The target is a SWIM-type domain-containing protein from Agaricomycetes, a class of fungi, and the sequence used here may be a single domain of it. Its binding site is a largely hydrophobic surface assembled from helices and loops, with charged and polar groups around it. The binder is a 63-residue miniprotein that lays two helices against this surface. All the structures and effects on binding described here are inferred by computation, and none has been observed experimentally.

Target sequence: MTDDFLQKLRHIFPDTLIIAALDLVDRERVIKLQSSWGRTFFEVLGSTGSYTVHPLLPSATPVYCNCPSFTVSVLLSEDLLMCKHVLAVHVAQRLERCSERKIALEDLPSVVARQSNIFLAA

Starting binder sequence: QSRFFKFLERLLKIARKRKGGRLDEDIIDDVVDIFLELFGFDDEEAYEEIKKFFLNFLKKLKQ

Backbone model:
């Protein structure tokens, strides 16, 4: 079943992207950020910092990342459907390999500010 | 929503490009399956609706 899953991913994603996303999941770098008001975001920990993965409202599906690869390869060139961080979020959720952390209300403005570009365009 | 359907269109276009412009029904079924698995949908109705959307979109690309 897991082998089937990986082979199906290869229809959409390059092997290097799949390997990079699986590495993030295996190293438990995907953190699910839960709020008391019901919204869910994700943080993906890289070697030099972290990136935020979040939905594009009104959908709850996490599809946006603030990393440079998402901007260049997903938004501008459209060569990729997802950056490795977005793919890692989806794989981690499917495998139940997310660490969970609750977000306090006082942290909301900074998270929203980092996500604001596409929400405002909507 | 329209952003959701545009995402599905991009997904199918990327899969089609990776297969040299040709998607047989077995590959389409795999693409629908992996989308549903990644996004956590386990509803049989969702499978049929997404597959119907993909097939209709492919007809538009051939015209």
């Amino acid at each position: 079943m897991t082998d089937d899953f990986l082979q199906k991913l290869r229809h959409i994603f390059p092997d290097t992207l799949i390997i990079a996303a699986l590495d993030l999941v295996d190293r438990e770098r995907v953190i699910k950020l839960q709020s008391s008001w019901g919204r869910t975001f994700f943080e993906v920990l890289g070697s030099t910092g972290s990136y935020t993965v979040h939905p594009l409202l009104p959908s709850a599906t996490p599809v946006y990342c603030n990393c440079p690869s998402f901007t260049v390869s997903v938004l501008l060139s459209e060569d990729l459907l997802m950056c490795k961080h977005v793919l890692a979020v989806h794989v981690a959720q499917r495998l139940e390999r997310c660490s969970e952390r609750k977000i306090a209300l006082e942290d909301l403005p900074s998270v929203v500010a980092r996500q604001s570009n596409i929400f405002l365009a909507a | 929503q329209s952003r959701f359907f545009k995402f599905l269109e991009r997904l199918l276009k990327i899969a089609r490009k990776r297969k040299g412009g040709r998607l047989d029904e077995d590959i389409i079924d795999d693409v629908v399956d992996i989308f549903l698995e990644l996004f956590g949908f386990d509803d049989e109705e969702a499978y049929e609706e997404i597959k119907k959307f993909f097939l209709n979109f492919l007809k538009k690309l051939k015209q």

In the starting model, the binder's first helix places Phe7, Leu11 and Ile14 against target Leu81, with the latter two also reaching target Ile12. Its second helix sets Ile34 and Leu38 against target Phe5 and Leu9. Each variant is made from the best design so far and compared with it.

## Variant 1: positions 11 and 34

Leu11→Glu/Ile34→Val is predicted to be very harmful, and the variant has no reliable modelled position on the target. Binder Leu11 normally lies against target Ile12 and Leu81, where a glutamate would put a charge among hydrocarbon side chains. Valine also shortens the side chain that meets target Phe5, Lys8 and Leu9. Burying a charge seems the greater cost, although the two effects cannot be separated.

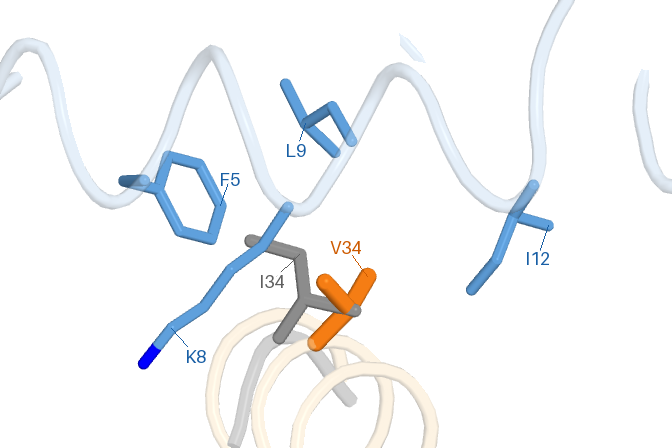
Ile34→Val beside target Phe5, Lys8, Leu9 and Ile12, with the old side chain in gray, the new one in orange and target residues in blue. These views use one predicted model apiece and draw its polar contacts as dashes; the description keeps to bonds found in a majority of the models.

## Variant 2: positions 32 and 37

Val32→Thr/Glu37→Val comes out ahead in the prediction. Binder Glu37 rests on target Phe5 and has a backbone hydrogen bond with target Arg94. Valine keeps the Phe5 contact and packs against Arg94 in place of that bond, so a nonpolar group may suit this spot better. Position 32 has no persistent target contact in either form, but it could still contribute through the binder's fold. Both substitutions are carried forward.

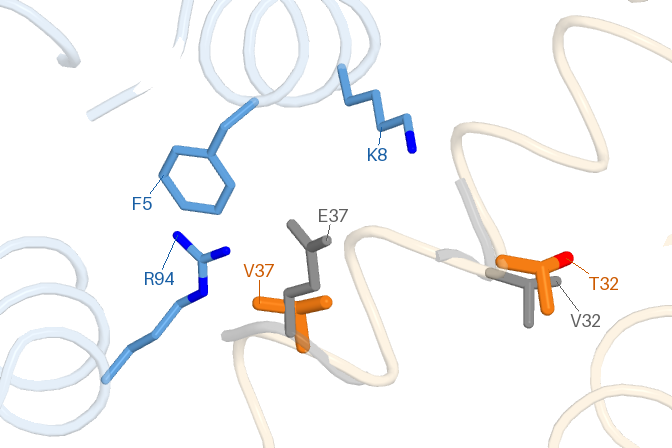
Glu37→Val and Val32→Thr, shown with target Phe5, Lys8 and Arg94.

## Variant 3: positions 3 and 38

Arg3→Phe/Leu38→Phe is predicted to be harmless but brings no gain, so it is not adopted. Binder Arg3 only grazes target Leu56, whereas Phe3 lies on target Pro58 and Ser59. Phe38 keeps the leucine's contacts with target Leu9, Leu87 and His90 and extends to Phe5, Phe13 and Met82. Meanwhile binder Val37 loses target Phe5, a hint that the larger ring partly redistributes the packing.

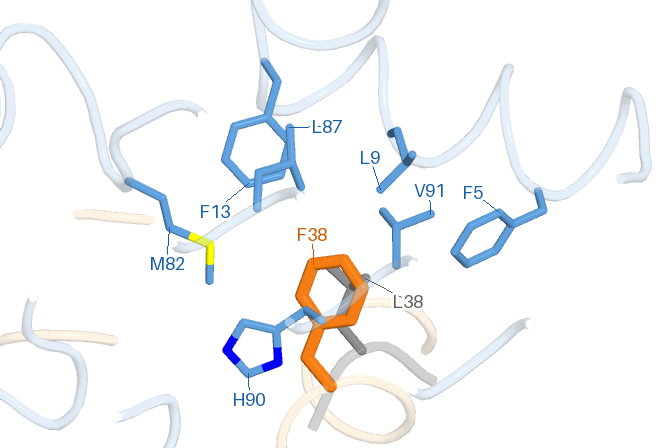
Leu38→Phe among target Phe5, Leu9, Phe13, Met82, Leu87 and His90.

## Variant 4: positions 37 and 38

With Val37→Ile/Leu38→Pro, the design comes out behind in the prediction. The binder shifts, and Ile37 has no lasting contact with the target. Pro38 gives up the leucine's site by target Leu9, Leu87 and His90 to sit against Gln93 and Arg94. Proline lacks the amide hydrogen needed for helical hydrogen bonding, so distortion of the second helix is a plausible cause.

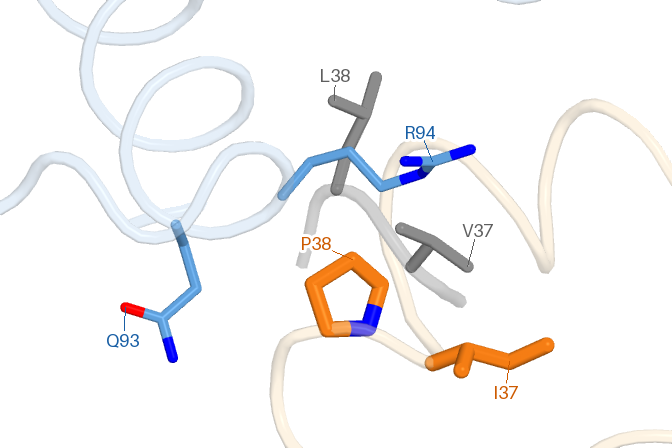
Leu38→Pro and Val37→Ile near target Gln93 and Arg94, with the old binder laid onto the new pose.

## Variant 5: positions 27 and 37

The prediction is essentially unchanged by Ile27→Leu/Val37→Tyr, and the pair is not kept. Binder Leu27 meets target His11 just as isoleucine does, and Tyr37 has the same partners as valine, target Phe5 and Arg94. Position 37 apparently has room for an aromatic ring, though the extra bulk shows no benefit in this combination.

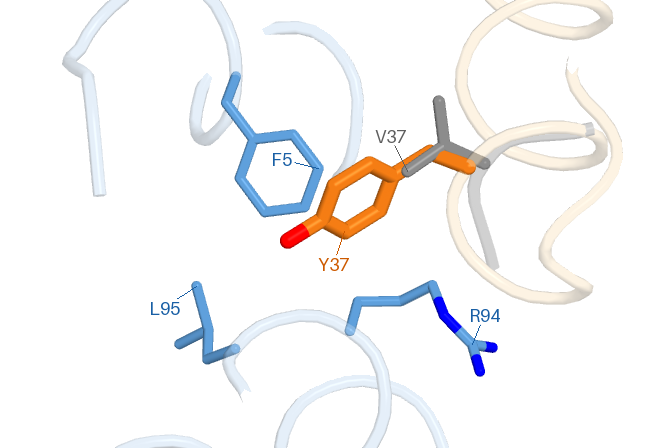
Val37→Tyr beside target Phe5, Arg94 and Leu95.

## Variant 6: positions 38 and 39

Leu38→Thr/Phe39→Tyr falls far behind in the prediction, with no dependable arrangement of the complex. Threonine is shorter and more polar than binder Leu38, and probably cannot fill the space by target Leu9 and Leu87. Tyrosine adds a hydroxyl to the ring that lies against target Met82 and His90. Both changes bring polar groups into a mostly nonpolar patch, and either may be responsible.

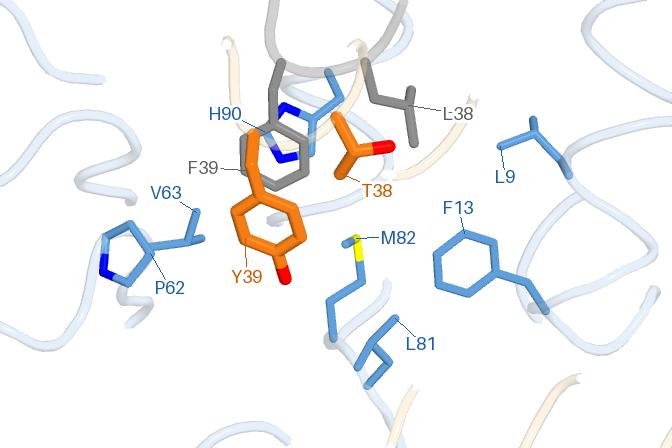
Leu38→Thr and Phe39→Tyr near target Leu9, Phe13, Met82 and His90.

## Variant 7: positions 38 and 39

Leu38→Phe/Phe39→Met is predicted to be harmful. Binder Phe38 again reaches target Phe13 and Met82, but its backbone hydrogen bond with His90 is absent. Met39 touches target Leu56 and abandons the contacts that phenylalanine makes with Met82 and His90. Since Phe38 is tolerated in variant 3, losing the ring at 39 is a reasonable suspect, though the accompanying substitutions differ.

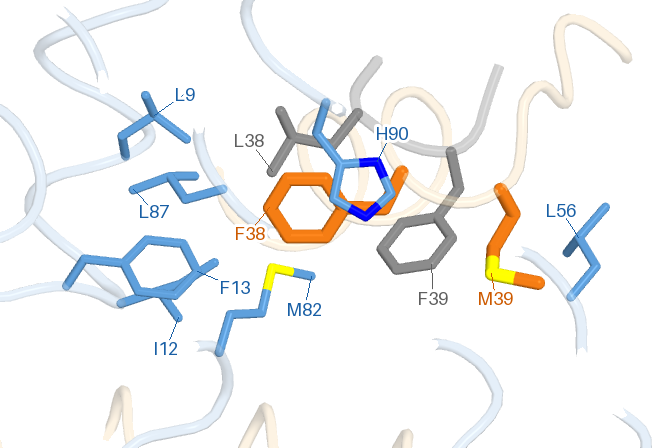
Leu38→Phe and Phe39→Met with target Leu9, Phe13, Leu56, Met82 and His90.

## Variant 8: positions 18 and 38

A large predicted loss follows Arg18→Thr/Leu38→Phe. Binder Arg18 donates hydrogen bonds to the backbone of target Arg10 and Phe13 and lies along Ile12. The much shorter threonine merely touches target His11. Phe38 makes the same contacts as in variant 3, which points toward the missing arginine bonds as the main cost, although binder Phe39 also loses target Met82.

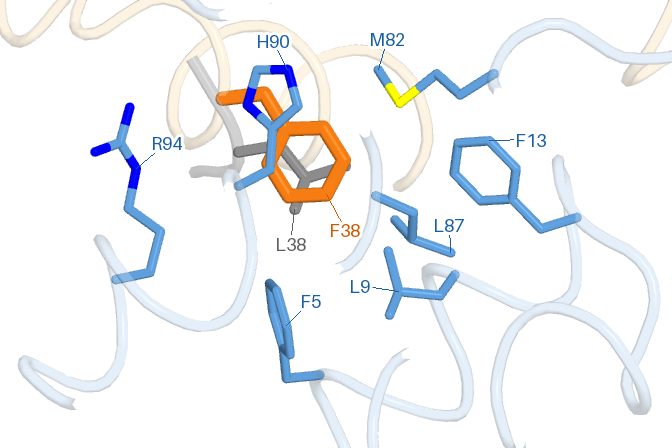
Leu38→Phe surrounded by target Phe5, Leu9, Phe13, Met82, Leu87 and His90.

## Variant 9: positions 10 and 33

Arg10→Trp/Asp33→Tyr comes out level in the prediction and is set aside. At binder position 10, tryptophan preserves the packing on target Val74, Glu78 and Leu81 but drops the hydrogen bonds to the backbone of Val74 and Leu80. Tyr33 trades a salt bridge with target Lys8 for packing, and binder Asp30 takes over the charge pairing. These polar interactions appear replaceable when other contacts compensate.

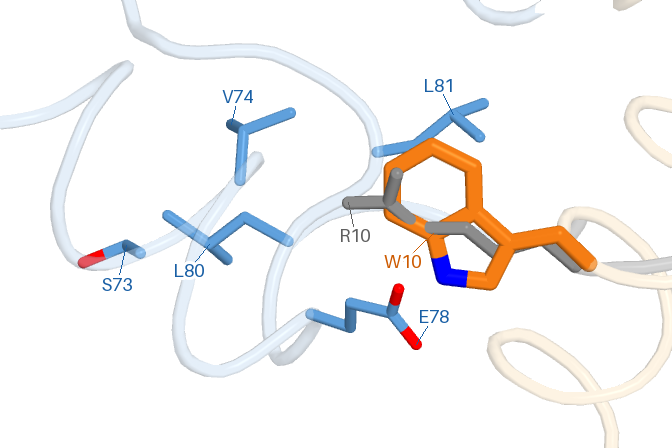
Arg10→Trp in the binder, beside target Ser73, Val74, Glu78, Leu80 and Leu81.

## Variant 10: positions 14 and 30

Ile14→Phe/Asp30→Phe is predicted to be severely harmful, leaving the binder's placement uncertain. Binder Ile14 fits against target Leu80 and Leu81, where a rigid ring may be too bulky. Binder Asp30 lies against target Lys8 and His11 and hydrogen-bonds to the histidine. Phenylalanine can supply neither that side-chain bond nor a negative charge near the lysine.

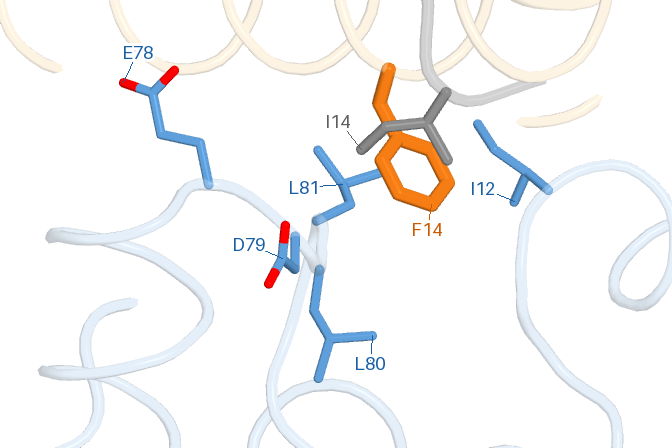
Ile14→Phe near target Ile12, Glu78, Asp79, Leu80 and Leu81.

## Variant 11: positions 14 and 18

The prediction puts Ile14→Lys/Arg18→Thr far behind and yields no trustworthy complex. Lysine brings a charge to the binder position that faces target Leu80 and Leu81, and the acidic target residues Glu78 and Asp79 nearby do not rescue the variant. Thr18 again removes the group that bonds to the target backbone, so the first helix probably loses both nonpolar and polar support.

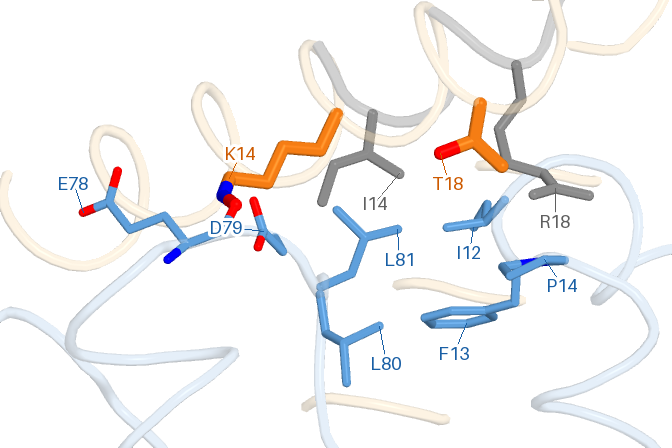
Ile14→Lys and Arg18→Thr with target Ile12, Phe13, Glu78, Asp79, Leu80 and Leu81.

## Variant 12: positions 18 and 30

Arg18→Thr/Asp30→Trp is also predicted to be very harmful, and no binding arrangement emerges with confidence. The two original binder residues hydrogen-bond to one short stretch of the target, Arg18 to the backbone of Arg10 and Phe13, and Asp30 to His11. Replacing both probably leaves that stretch without its main polar partners, while tryptophan may also crowd it.

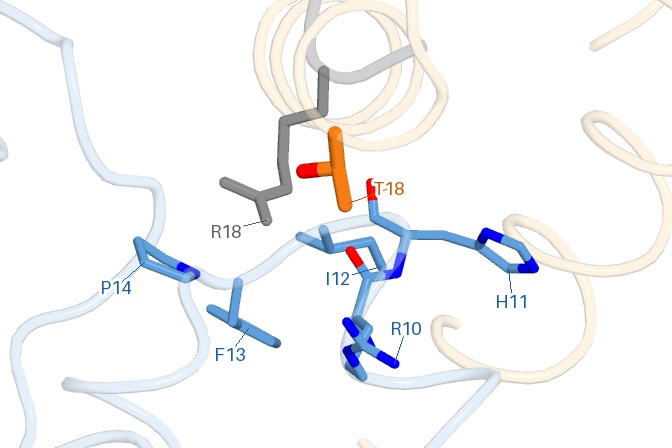
Arg18→Thr beside target Arg10, His11, Ile12 and Phe13, with the variant laid onto the earlier design's pose.

## Variant 13: positions 7 and 14

Phe7→Trp/Ile14→Met comes out far behind in the prediction. Binder Trp7 retains target Leu81 and adds Pro62 and Met82, but Met14 only brushes its surroundings, including the target's Leu80 and Leu81, against which isoleucine packs. The flexible methionine may fit less well than a compact branched side chain, or the larger tryptophan may hold the helix away.

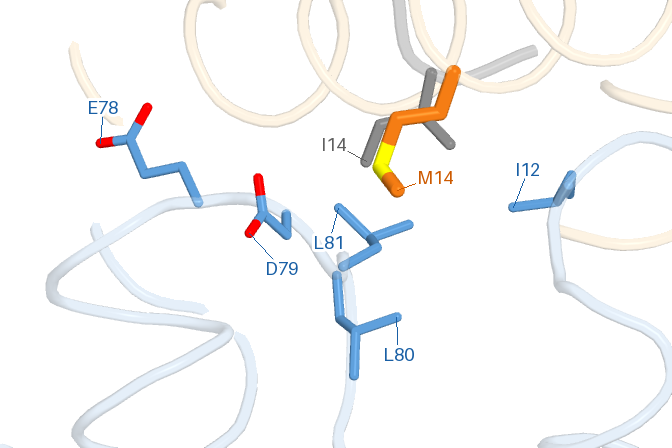
Ile14→Met near target Ile12, Asp79, Leu80 and Leu81.

## Variant 14: positions 34 and 39

For Ile34→Asp/Phe39→Leu, the predicted harm is large and the complex cannot be modelled reliably. Aspartate puts a short, charged side chain where binder Ile34 covers target Phe5, Leu9 and part of Lys8. Any attraction to the lysine is probably outweighed by the lost hydrophobic packing. Leu39 also removes the aromatic ring next to target Met82 and His90.

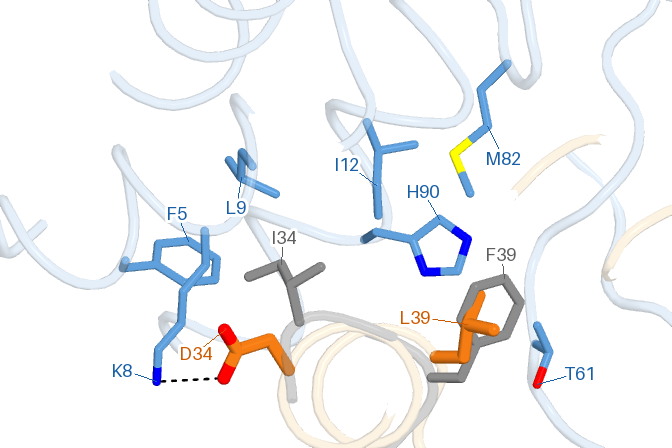
Ile34→Asp and Phe39→Leu with target Phe5, Lys8, Leu9, Met82 and His90.

## Variant 15: positions 14 and 30

Ile14→Val/Asp30→Leu is predicted to do great harm, again leaving no well-defined placement. Valine is just one carbon smaller than binder Ile14, but may fall short of target Leu80 and Leu81. Leucine roughly keeps the shape of binder Asp30 while giving up its charge and its hydrogen bond to target His11. Losing that polar group could explain much of the result, though neither change is tested alone.

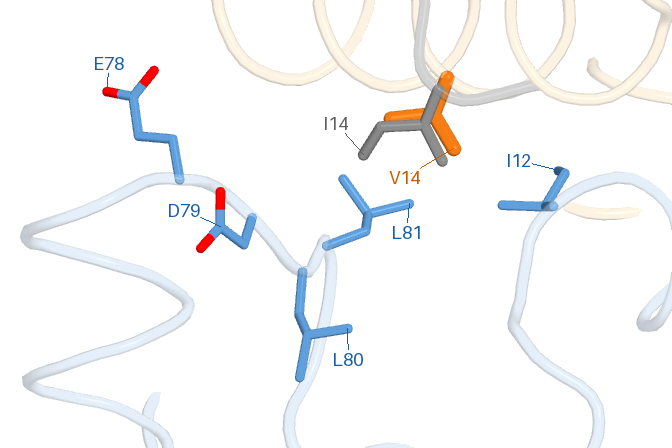
Ile14→Val beside target Ile12, Leu80 and Leu81.

## Variant 16: positions 15 and 38

Ala15→Arg/Leu38→Ile trails by a wide margin in the prediction, with no credible model of the complex. Binder Ala15 is only in light contact with target His11, and a long, charged arginine may not fit there. Isoleucine is as hydrophobic as leucine but branches closer to the backbone, which could spoil the fit against target Leu9, Leu87 and His90.

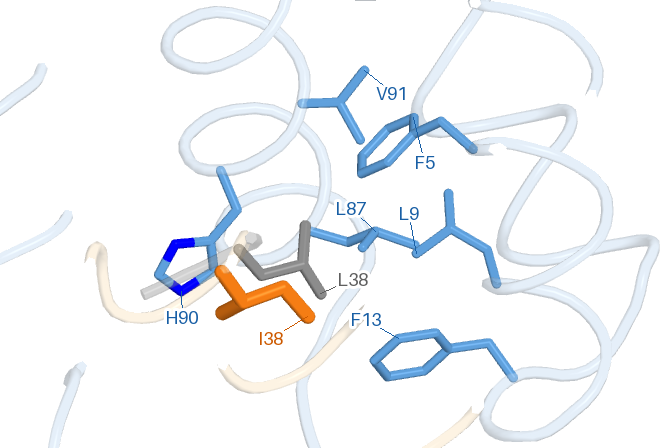
Leu38→Ile among target Phe5, Leu9, Phe13, Leu87 and His90.

## Variant 17: positions 19 and 41

Lys19→His/Phe41→Leu is predicted to be helpful. Binder His19 keeps the hydrogen bond to target His11, though not the lysine's packing against it. Position 41 lies in a binder loop and makes no sustained target contact before or after. The contacts do not explain the gain, and neither substitution can be credited alone. Both are kept in the best design so far.

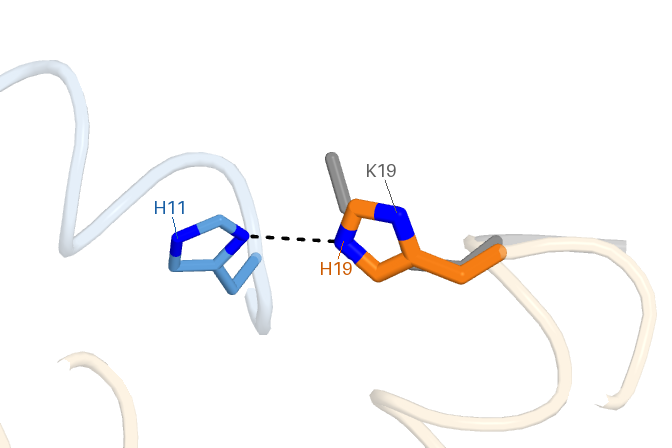
Lys19→His beside target His11.

## Variant 18: positions 11 and 38

Leu11→Met/Leu38→Phe comes out behind in the prediction and is not retained. Binder Met11 meets the same target residues as leucine, Ile12 and Leu81. Phe38 adds target Phe13 and Met82, but the backbone hydrogen bond with target Arg94 disappears, and binder Phe39 exchanges target Met82 for Pro62. The ring may be displacing its neighbor, or methionine may pack less snugly.

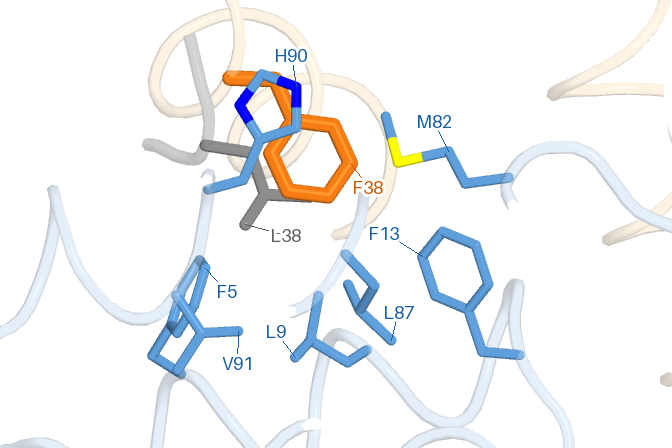
Leu38→Phe with target Leu9, Phe13, Met82, Leu87 and His90.

## The resulting design and its target

The best design overall is variant 17, which carries Lys19→His/Val32→Thr/Glu37→Val/Phe41→Leu. It comes out far ahead of the starting binder in the prediction, and its interface is modelled with confidence.

Final binder sequence: QSRFFKFLERLLKIARKRHGGRLDEDIIDDVTDIFLVLFGLDDEEAYEEIKKFFLNFLKKLKQ

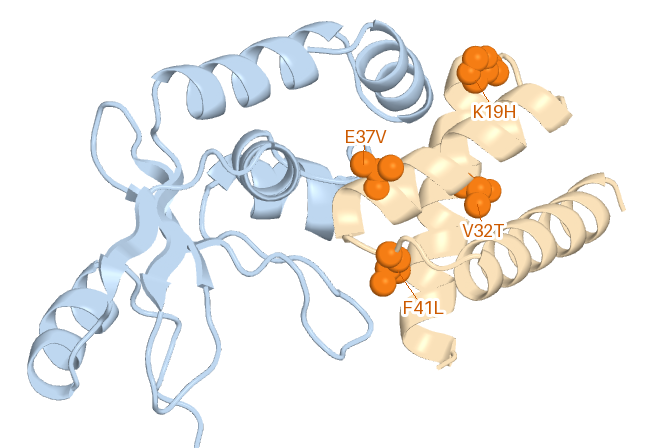
The whole final complex, with the target in pale blue, the binder in pale orange and the side chains that differ from the start as orange spheres.

The predictions favor a closely fitted hydrophobic center, although paired substitutions make each individual preference an inference. On the binder's first helix, Phe7, Leu11 and Ile14 cover target Leu81, and the latter two also meet Ile12. On the second, Ile34 and Leu38 cover target Phe5, Leu9 and Leu87, while aromatic Phe39 lies against target Met82 and His90. Every variant that alters binder position 11, 14, 34 or 39 falls behind, and phenylalanine at 38 at best breaks even despite touching more of the target.

Around this center, the predictions favor a long hydrogen-bond donor, arginine, at binder position 18 for the target backbone, and a small acidic residue, aspartate, at 30 for target Lys8 and His11. Histidine at 19 and an uncharged residue at 37, preferably the compact valine, belong to the favored combinations, while positions 3, 10, 27 and 33 appear more permissive. The changes to avoid are charged or polar groups in the hydrophobic center, proline or branching close to the backbone at 38, and loss of the hydrogen-bonding side chains at 18 and 30.